# Side-chain substitutions in a minibinder against a DinB-like protein

A proline sits where a basic loop runs into a helix on the target, a DinB-like domain-containing protein from Bacillales. Its ring is part of a site that mixes hydrophobic side chains, lysines and accessible backbone.

Target sequence: MFLEDNNEIRKELFQTIEGLTDEQFNKKPANDKWSPKQIFEHLVRMETVIATNIARELKNPDSPKARKKPIGLSTNRLIKVEAPGYTVPTEEYKTKMEMLKDLHESRLFLLDVYESSTKTVFKEKSFKHPIFGQVPLIQWFPFVGLHEKRHLKQLKKTIEML

Starting binder, 89 residues: QPLSPLERRYIFLKSMVLFRELAEKSFNGEIDFDENGYQYYDEDDDDEDGGYSEEVKQEFREQREYYQRELKKLKRQYEREHGKPINVQ

The two are predicted to dock like this:
Amino acid sequence: MFLEDNNEIRKELFQTIEGLTDEQFNKKPANDKWSPKQIFEHLVRMETVIATNIARELKNPDSPKARKKPIGLSTNRLIKVEAPGYTVPTEEYKTKMEMLKDLHESRLFLLDVYESSTKTVFKEKSFKHPIFGQVPLIQWFPFVGLHEKRHLKQLKKTIEML
Amino acid sequence: QPLSPLERRYIFLKSMVLFRELAEKSFNGEIDFDENGYQYYDEDDDDEDGGYSEEVKQEFREQREYYQRELKKLKRQYEREHGKPINVQ
């Protein structure tokens, strides 16, 4: 079930930052690298955008049906993809607790969207991923976890550089 | 060291080719996508296919061929403009 997998990755993310002070959490390891806070902010924004797009397509009677895509590839770090503009983090300072609250709220939104419809409907509608093409709505839920797993690797490397 | 627009496009095209090659290997059962154990194929018994459709496999193959052609064009353009093969990671 996607929720258990997504929650395990989220737990690992929290554990990975547990030893950081809030100052370290906001520190960029280099001028062109994201801080741990910025990585987490990107995760919040991505989950929110995915939930928003699912909700939009649920209301779209013309949403196309699409076949499932190999979304597991999204964890592969050899594939270099730039973050979409809406998900690029800010320079705003945030504490770990503030960011954990934001992550909780974005997860609640995703879950509300999941509970608002059925697997049958989620399989019959889709929206586009820039690399995978049209991805059925049912796959976007586990995609959130796979995306977080990809960034968990980045987060661990970032912390080693602090 | 900032990359030029042409160098950024090169990295993008290489990534698109690699992505498609890995997907095709997975379609053939040659690899598992998730080397860190995060398996997302599953026994979702609601899924009658059990696997990927021939339409998806063909789409990925056609996209790989497209990106390979674009990559060749870019390599030739870079060599014409710079007098040496492109070498960016």

The structures here are predicted, and each substitution's effect is inferred from the computed quality of the interface, so nothing is measured.

At the start, the binder's first helix lies against target Pro70, Leu73, Leu78 to Lys80, Ile131 and Phe132. The loop after it reaches target Pro142 and Leu146, while the third helix and its preceding loop follow target Arg67 to Pro70. Each variant is made from, and compared with, the best design so far, the incumbent.

## Tyrosine 40 to phenylalanine

Binder Tyr40, in the loop after the first helix, rests on target Pro142. Without its hydroxyl, predicted binding is essentially unchanged, and the starting design stays. Phe40 touches target Asp5 and Leu146 as well as Pro142, so the hydroxyl appears dispensable.

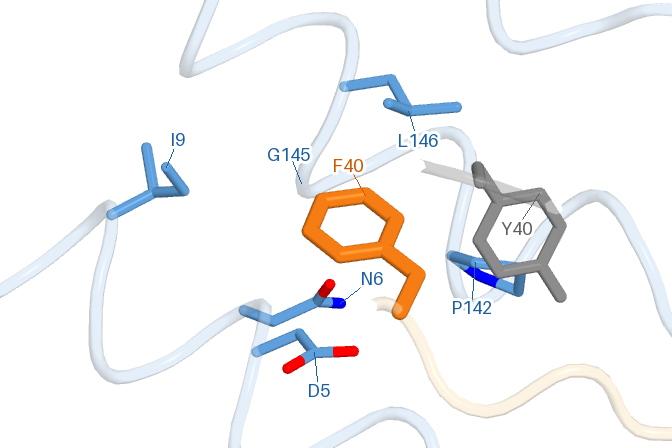
Tyrosine 40 to phenylalanine, with the old side chain gray, the new one orange, and target residues including Asp5, Pro142 and Leu146 blue. These views use one predicted model apiece and draw its polar contacts as dashes; the discussion ignores those that don't recur across predictions.

## Phenylalanine 33 to glutamate and phenylalanine 60 to tyrosine

Binder Phe33, in the same loop, lies against target Gly72 and Leu73, while Phe60 in the third helix meets target Pro70. Computed binding goes up sharply, and this variant becomes the incumbent.

Glu33 sits against target Pro70 and Gly72, hydrogen bonds to the backbone of Ile71 and Gly72, and pairs its own backbone with that of Leu73. Tyr60 covers target Lys69 and Pro70 and hydrogen bonds to the backbone of Phe132. A carboxylate suits the free amides at the start of a helix, and tyrosine adds a polar tip without giving up the ring, but this variant alone cannot divide the credit.

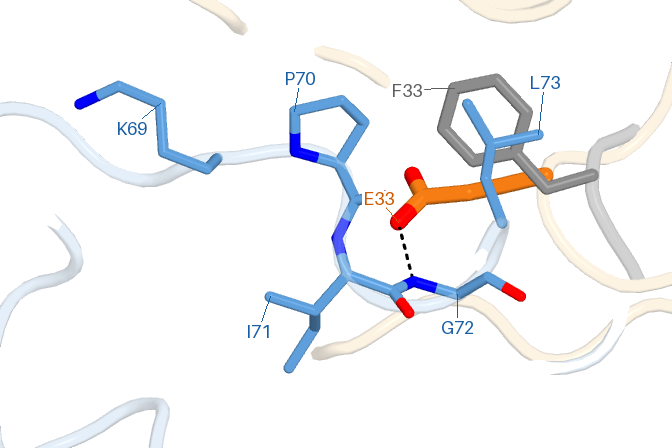
Phenylalanine 33 to glutamate, beside target Lys69 through Leu73.

## Tyrosine 38 to isoleucine and tyrosine 52 to serine

Of these two binder loop residues, Tyr38 only grazes target Asp5, Pro142 and Leu146, whereas Tyr52 lies along target Lys68, Lys69 and Pro70. Predicted binding holds steady, and neither substitution is kept. Ile38 contacts target Leu146, and Ser52 has no lasting partner. New contacts from the first helix, including binder Phe19 on target Pro70, may offset the lost packing.

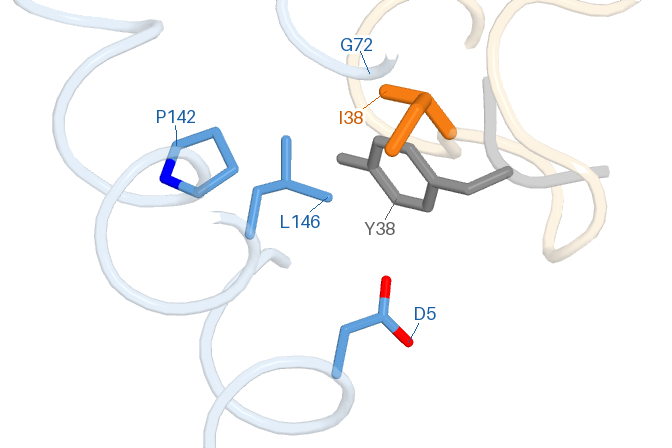
Tyrosine 38 to isoleucine, with target Asp5, Gly72, Pro142 and Leu146.

## Serine 15 to glutamate

Ser15, in the binder's first helix, hydrogen bonds to the backbone of target Lys80. The substitution leaves computed binding about level, so the incumbent stands. Glu15 keeps that bond and also leans on the lysine, which suggests that either polar side chain can serve.

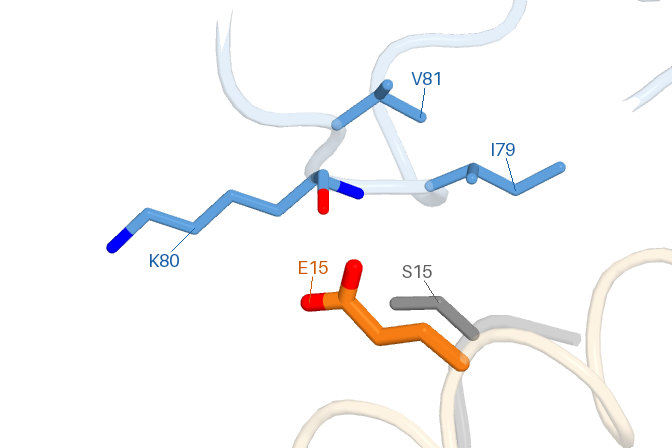
Serine 15 to glutamate, near target Ile79, Lys80 and Val81.

## Alanine 23 to valine and tyrosine 40 to phenylalanine

Binder Ala23, in the first helix, is just within reach of target Pro70 and Leu73, and Tyr40 here touches target Gln139 and Pro142. Predicted binding is greatly reduced, and the pair is dropped.

Val23 presses on target Pro70 and Leu73, the binder shifts, and Phe40 lands among target Phe2, Tyr114, Ile138 and Pro142. Binder Phe27 loses target Pro70. Since Phe40 alone is neutral in the starting design, crowding by the branched valine is the likelier cause.

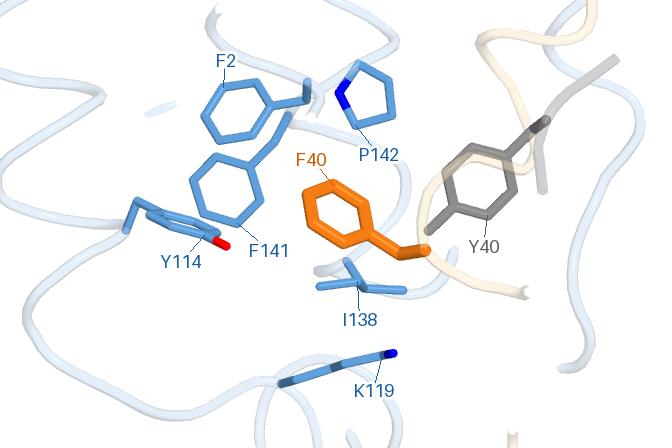
Tyrosine 40 to phenylalanine, with target Phe2, Tyr114, Ile138 and Pro142 among the residues drawn.

## Serine 26 to valine

Ser26, late in the binder's first helix, has no stable contact with the target. With valine, predicted binding is improved, giving a new incumbent. Val26 reaches target Leu73, and this small hydrophobic contact plausibly helps. Salt bridges also change, however: binder Asp45 gains one with target Lys123, and binder Arg8 loses one with target Glu82.

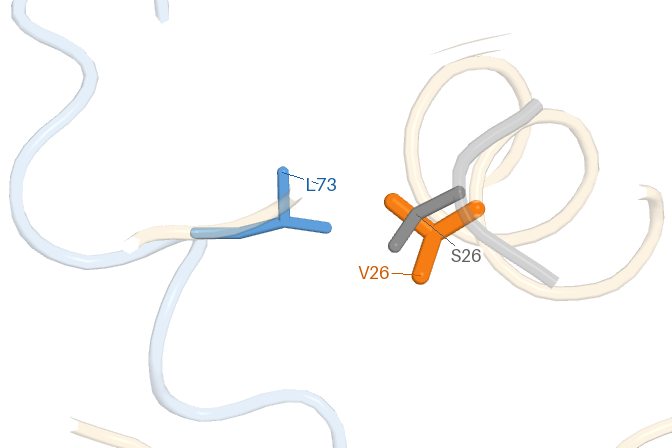
Serine 26 to valine, next to target Leu73.

## Tyrosine 41 to phenylalanine

Binder Tyr41 is a loop residue that does not consistently touch the target. Computed binding hardly moves, and tyrosine stays. Phe41 finds no partner either, so the hydroxyl seems irrelevant to the interface.

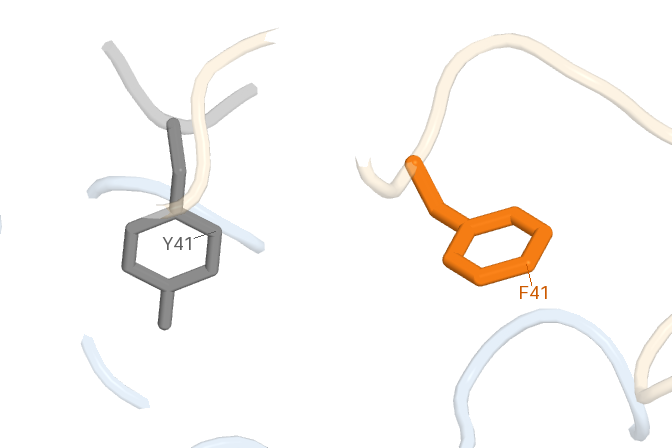
Tyrosine 41 to phenylalanine, with no target residue near enough to draw.

## Glutamate 33 to alanine

In the incumbent, binder Glu33 touches target Pro70 and Gly72 and hydrogen bonds to the latter's backbone. Predicted binding is effectively unchanged, and glutamate is retained. Ala33 touches only target Gly72, so the carboxylate appears to add little. The earlier gain may owe more to binder Tyr60, or to the removal of Phe33.

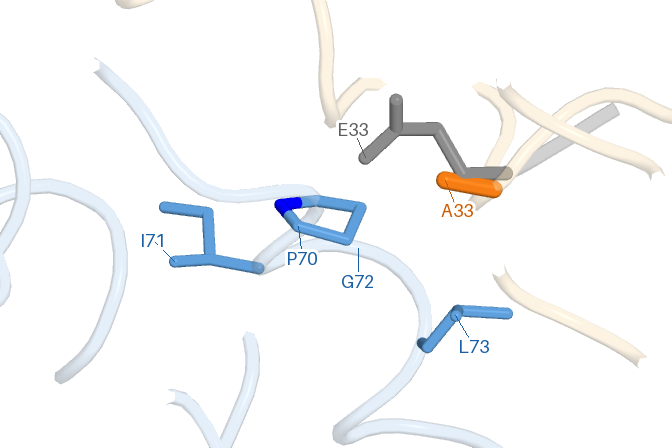
Glutamate 33 to alanine, beside target Pro70 through Leu73.

## Alanine 23 to methionine

Binder Ala23, which skims target Pro70 and Leu73, is now replaced on its own. Computed binding goes down, and alanine remains. Met23 contacts both residues and target Phe132 besides. Taken with the valine variant, this suggests that the helix needs a small residue here to seat properly, however well a larger one matches the hydrophobic surface.

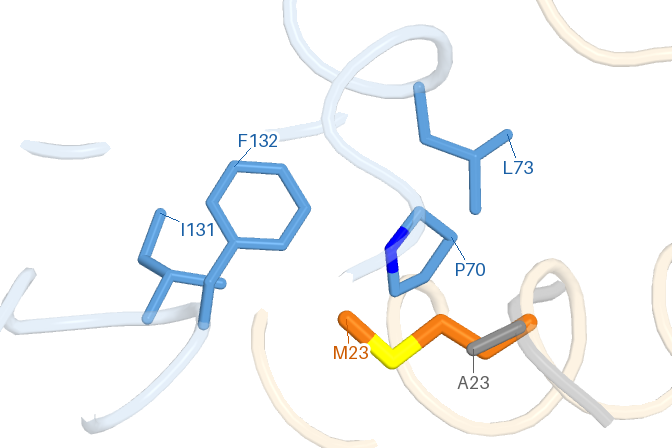
Alanine 23 to methionine, among target Pro70, Leu73, Ile131 and Phe132.

## Phenylalanine 19 to threonine

Phe19, in the middle of the binder's first helix, spans target Leu73, Ile79, Ile131 and Phe132. Predicted binding is improved, and this variant takes over as the incumbent.

Thr19 keeps all those partners except Leu73. Binder Phe12 now reaches target Ile131, and binder Arg8 regains target Glu82, although Val26 loses its contact with target Leu73. The smaller side chain may let the helix settle more favorably along its length, with its methyl group supplying enough nonpolar surface.

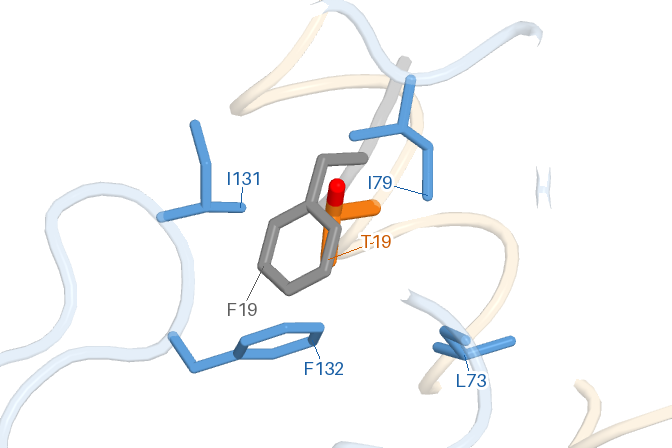
Phenylalanine 19 to threonine, facing target Leu73, Ile79, Ile131 and Phe132.

## Tyrosine 60 to glutamine

Binder Tyr60 links two target loops, lying on Lys69 and Pro70 while bonding to the backbone of Phe132. Glutamine reduces predicted binding and is not kept. Gln60 merely brushes target Lys69, and binder Phe27 comes off target Pro70. An amide can form hydrogen bonds, but it probably lacks the reach and broad face of the ring.

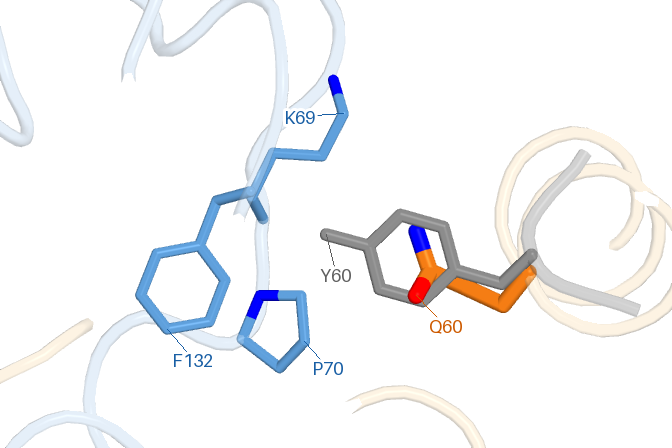
Tyrosine 60 to glutamine, with target Lys69, Pro70 and Phe132.

## Arginine 8 to isoleucine and aspartate 42 to isoleucine

Arg8, in the binder's first helix, forms a salt bridge with target Glu82, while binder loop residue Asp42 has no regular partner. There is no appreciable change in computed binding, and the incumbent stays. Ile8 loses touch with the target, and Ile42 meets target Ile138. The loss and gain may cancel, or both may be minor.

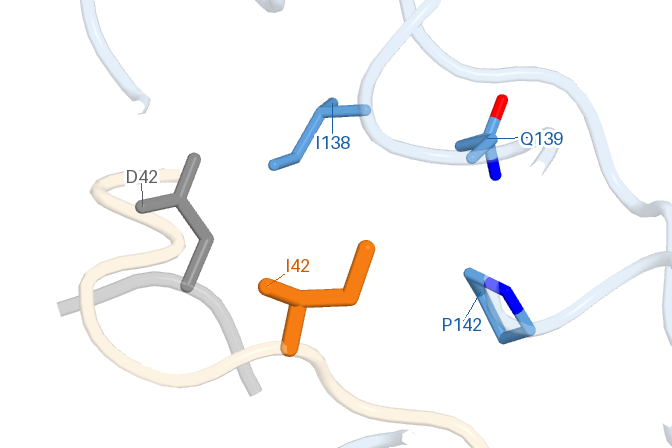
Aspartate 42 to isoleucine, near target Ile138, Gln139 and Pro142.

## Asparagine 28 to glycine

Asn28, toward the end of the binder's first helix, makes no persistent target contact. Predicted binding is reduced, so asparagine stays. Gly28 makes none either, and local contacts do not explain the result. Glycine may loosen the helix, which would fit binder Tyr52 and Val56 slipping off target Lys69.

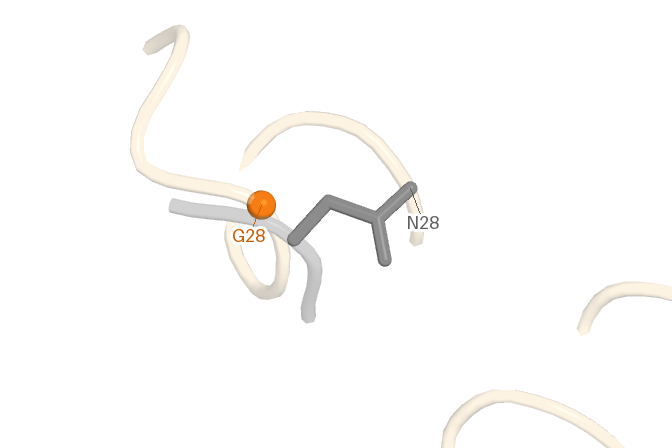
Asparagine 28 to glycine, with no target residue close enough to show.

## Phenylalanine 27 to arginine

Binder Phe27 extends from the first helix onto target Pro70. Computed binding goes down steeply, and the variant is set aside. Arg27 finds no stable contact, the binder shifts, and binder Tyr52 also leaves target Lys69 and Pro70. Aromatic rings pack well against proline, and a flexible, charged side chain is probably a poor replacement.

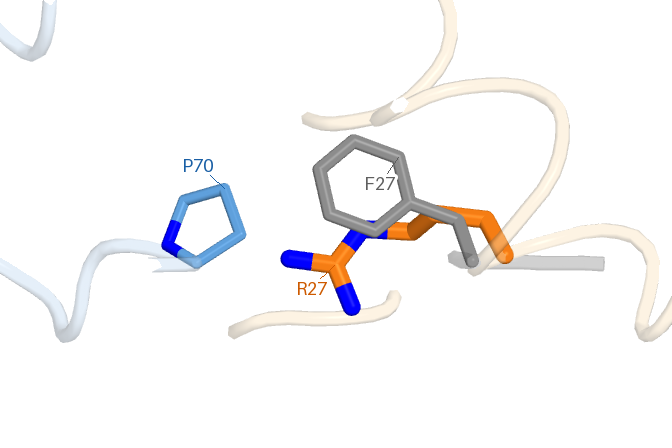
Phenylalanine 27 to arginine, with target Pro70.

## Isoleucine 11 to lysine and tyrosine 60 to valine

Ile11, in the binder's first helix, leans on target Lys80, and Tyr60 connects target Lys69 and Pro70 with Phe132. Together the substitutions greatly reduce predicted binding, and neither is carried forward. Both new side chains lose hold of the target. Valine is probably too short to replace the ring, and Lys11 may be repelled by target Lys80, but their shares of the loss cannot be separated.

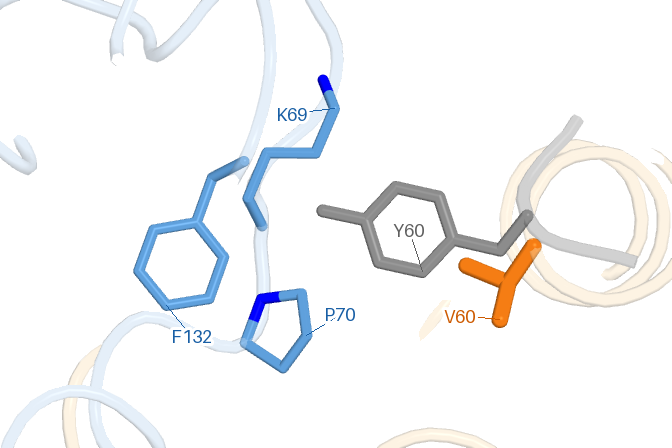
Tyrosine 60 to valine, with target Lys69, Pro70 and Phe132.

## Phenylalanine 27 to valine

Here binder Phe27, which covers target Pro70, gives way to a smaller hydrophobic residue. Computed binding goes down, and phenylalanine is retained. Val27 still touches the proline, but binder Arg8, Ile11 and Phe12 lose target Glu82, Lys80 and Ile131, respectively. The full ring may therefore help position the whole helix.

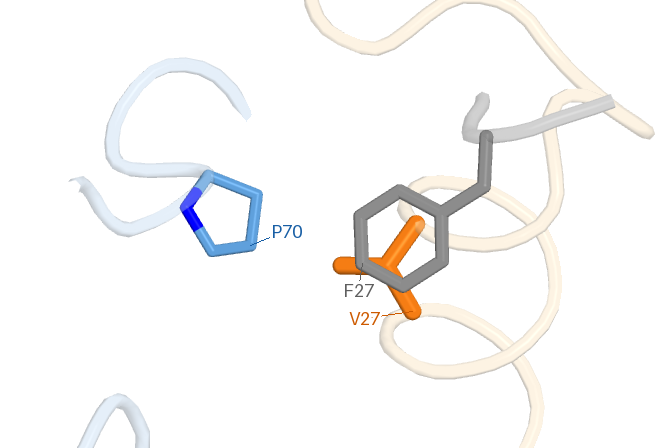
Phenylalanine 27 to valine, beside target Pro70.

## Tyrosine 40 to phenylalanine and tyrosine 60 to tryptophan

Binder Tyr40 now rests on target Asp5 and Pro142, while Tyr60 engages target Lys69, Pro70 and the Phe132 backbone. Predicted binding is about the same, and both tyrosines stay. Phe40 moves to target Leu146. Trp60 lies against all three of the tyrosine's partners without the hydrogen bond, suggesting that a larger aromatic surface can stand in for it.

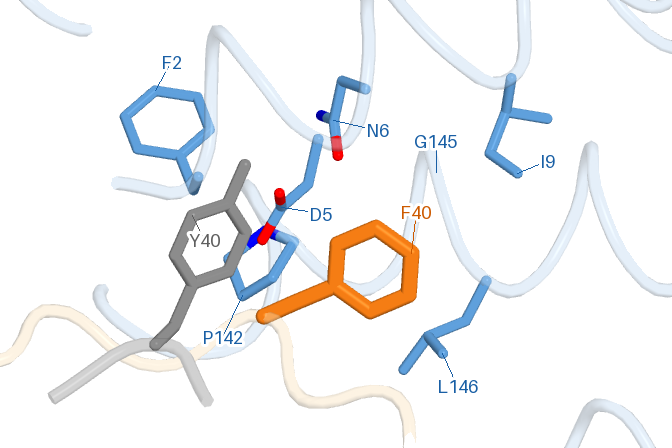
Tyrosine 40 to phenylalanine, with target residues including Asp5, Pro142 and Leu146.

## Serine 53 to arginine

Binder Ser53, in the loop before the third helix, touches target Arg67. Computed binding stays level, and the substitution is not adopted. Arg53 keeps the contact despite bringing two positive charges together. Solvent may screen the repulsion, or new contacts from binder Asp34 to target Leu146 and Lys149 may compensate.

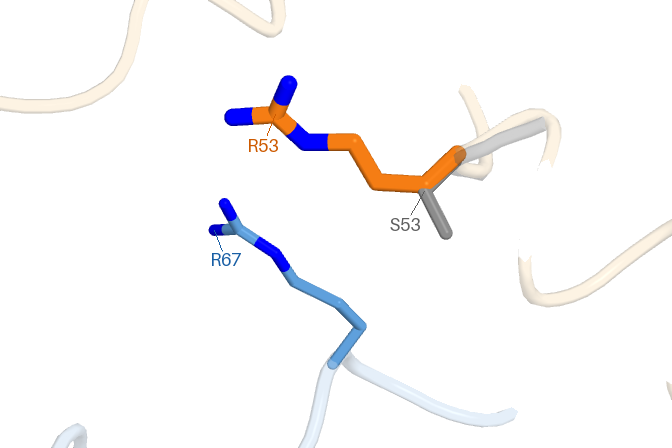
Serine 53 to arginine, next to target Arg67.

## The final design and what the target favors

The best design carries phenylalanine 19 to threonine, serine 26 to valine, phenylalanine 33 to glutamate and phenylalanine 60 to tyrosine. Its predicted binding is greatly improved over the start, and its interface is modelled with confidence.

Final sequence: QPLSPLERRYIFLKSMVLTRELAEKVFNGEIDEDENGYQYYDEDDDDEDGGYSEEVKQEYREQREYYQRELKKLKRQYEREHGKPINVQ

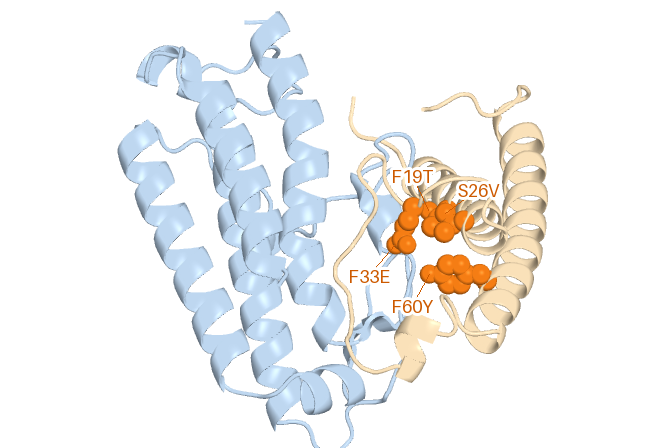
The final complex, with the target pale blue, the binder pale orange and the side chains that differ from the start as orange spheres.

The predictions favor aromatic rings around target Pro70: phenylalanine at binder position 27, and tyrosine or tryptophan at 60, long enough to reach target Phe132. Along the hydrophobic patch of target Leu73, Ile79, Ile131 and Phe132, they prefer modest side chains, with threonine at binder position 19 and alanine at 23. Valine is favored over serine at 26, though its direct contact does not persist in the final model.

Binder position 15 bonds to the target backbone as either serine or glutamate, and 33 accepts glutamate or alanine. Loop positions 38, 40, 41, 42, 52 and 53 tolerate the substitutions tried in at least one setting, without predicted gain. The predictions argue against extra bulk at 23, glycine in the helix at 28, and loss of the aromatic ring at 27 or 60.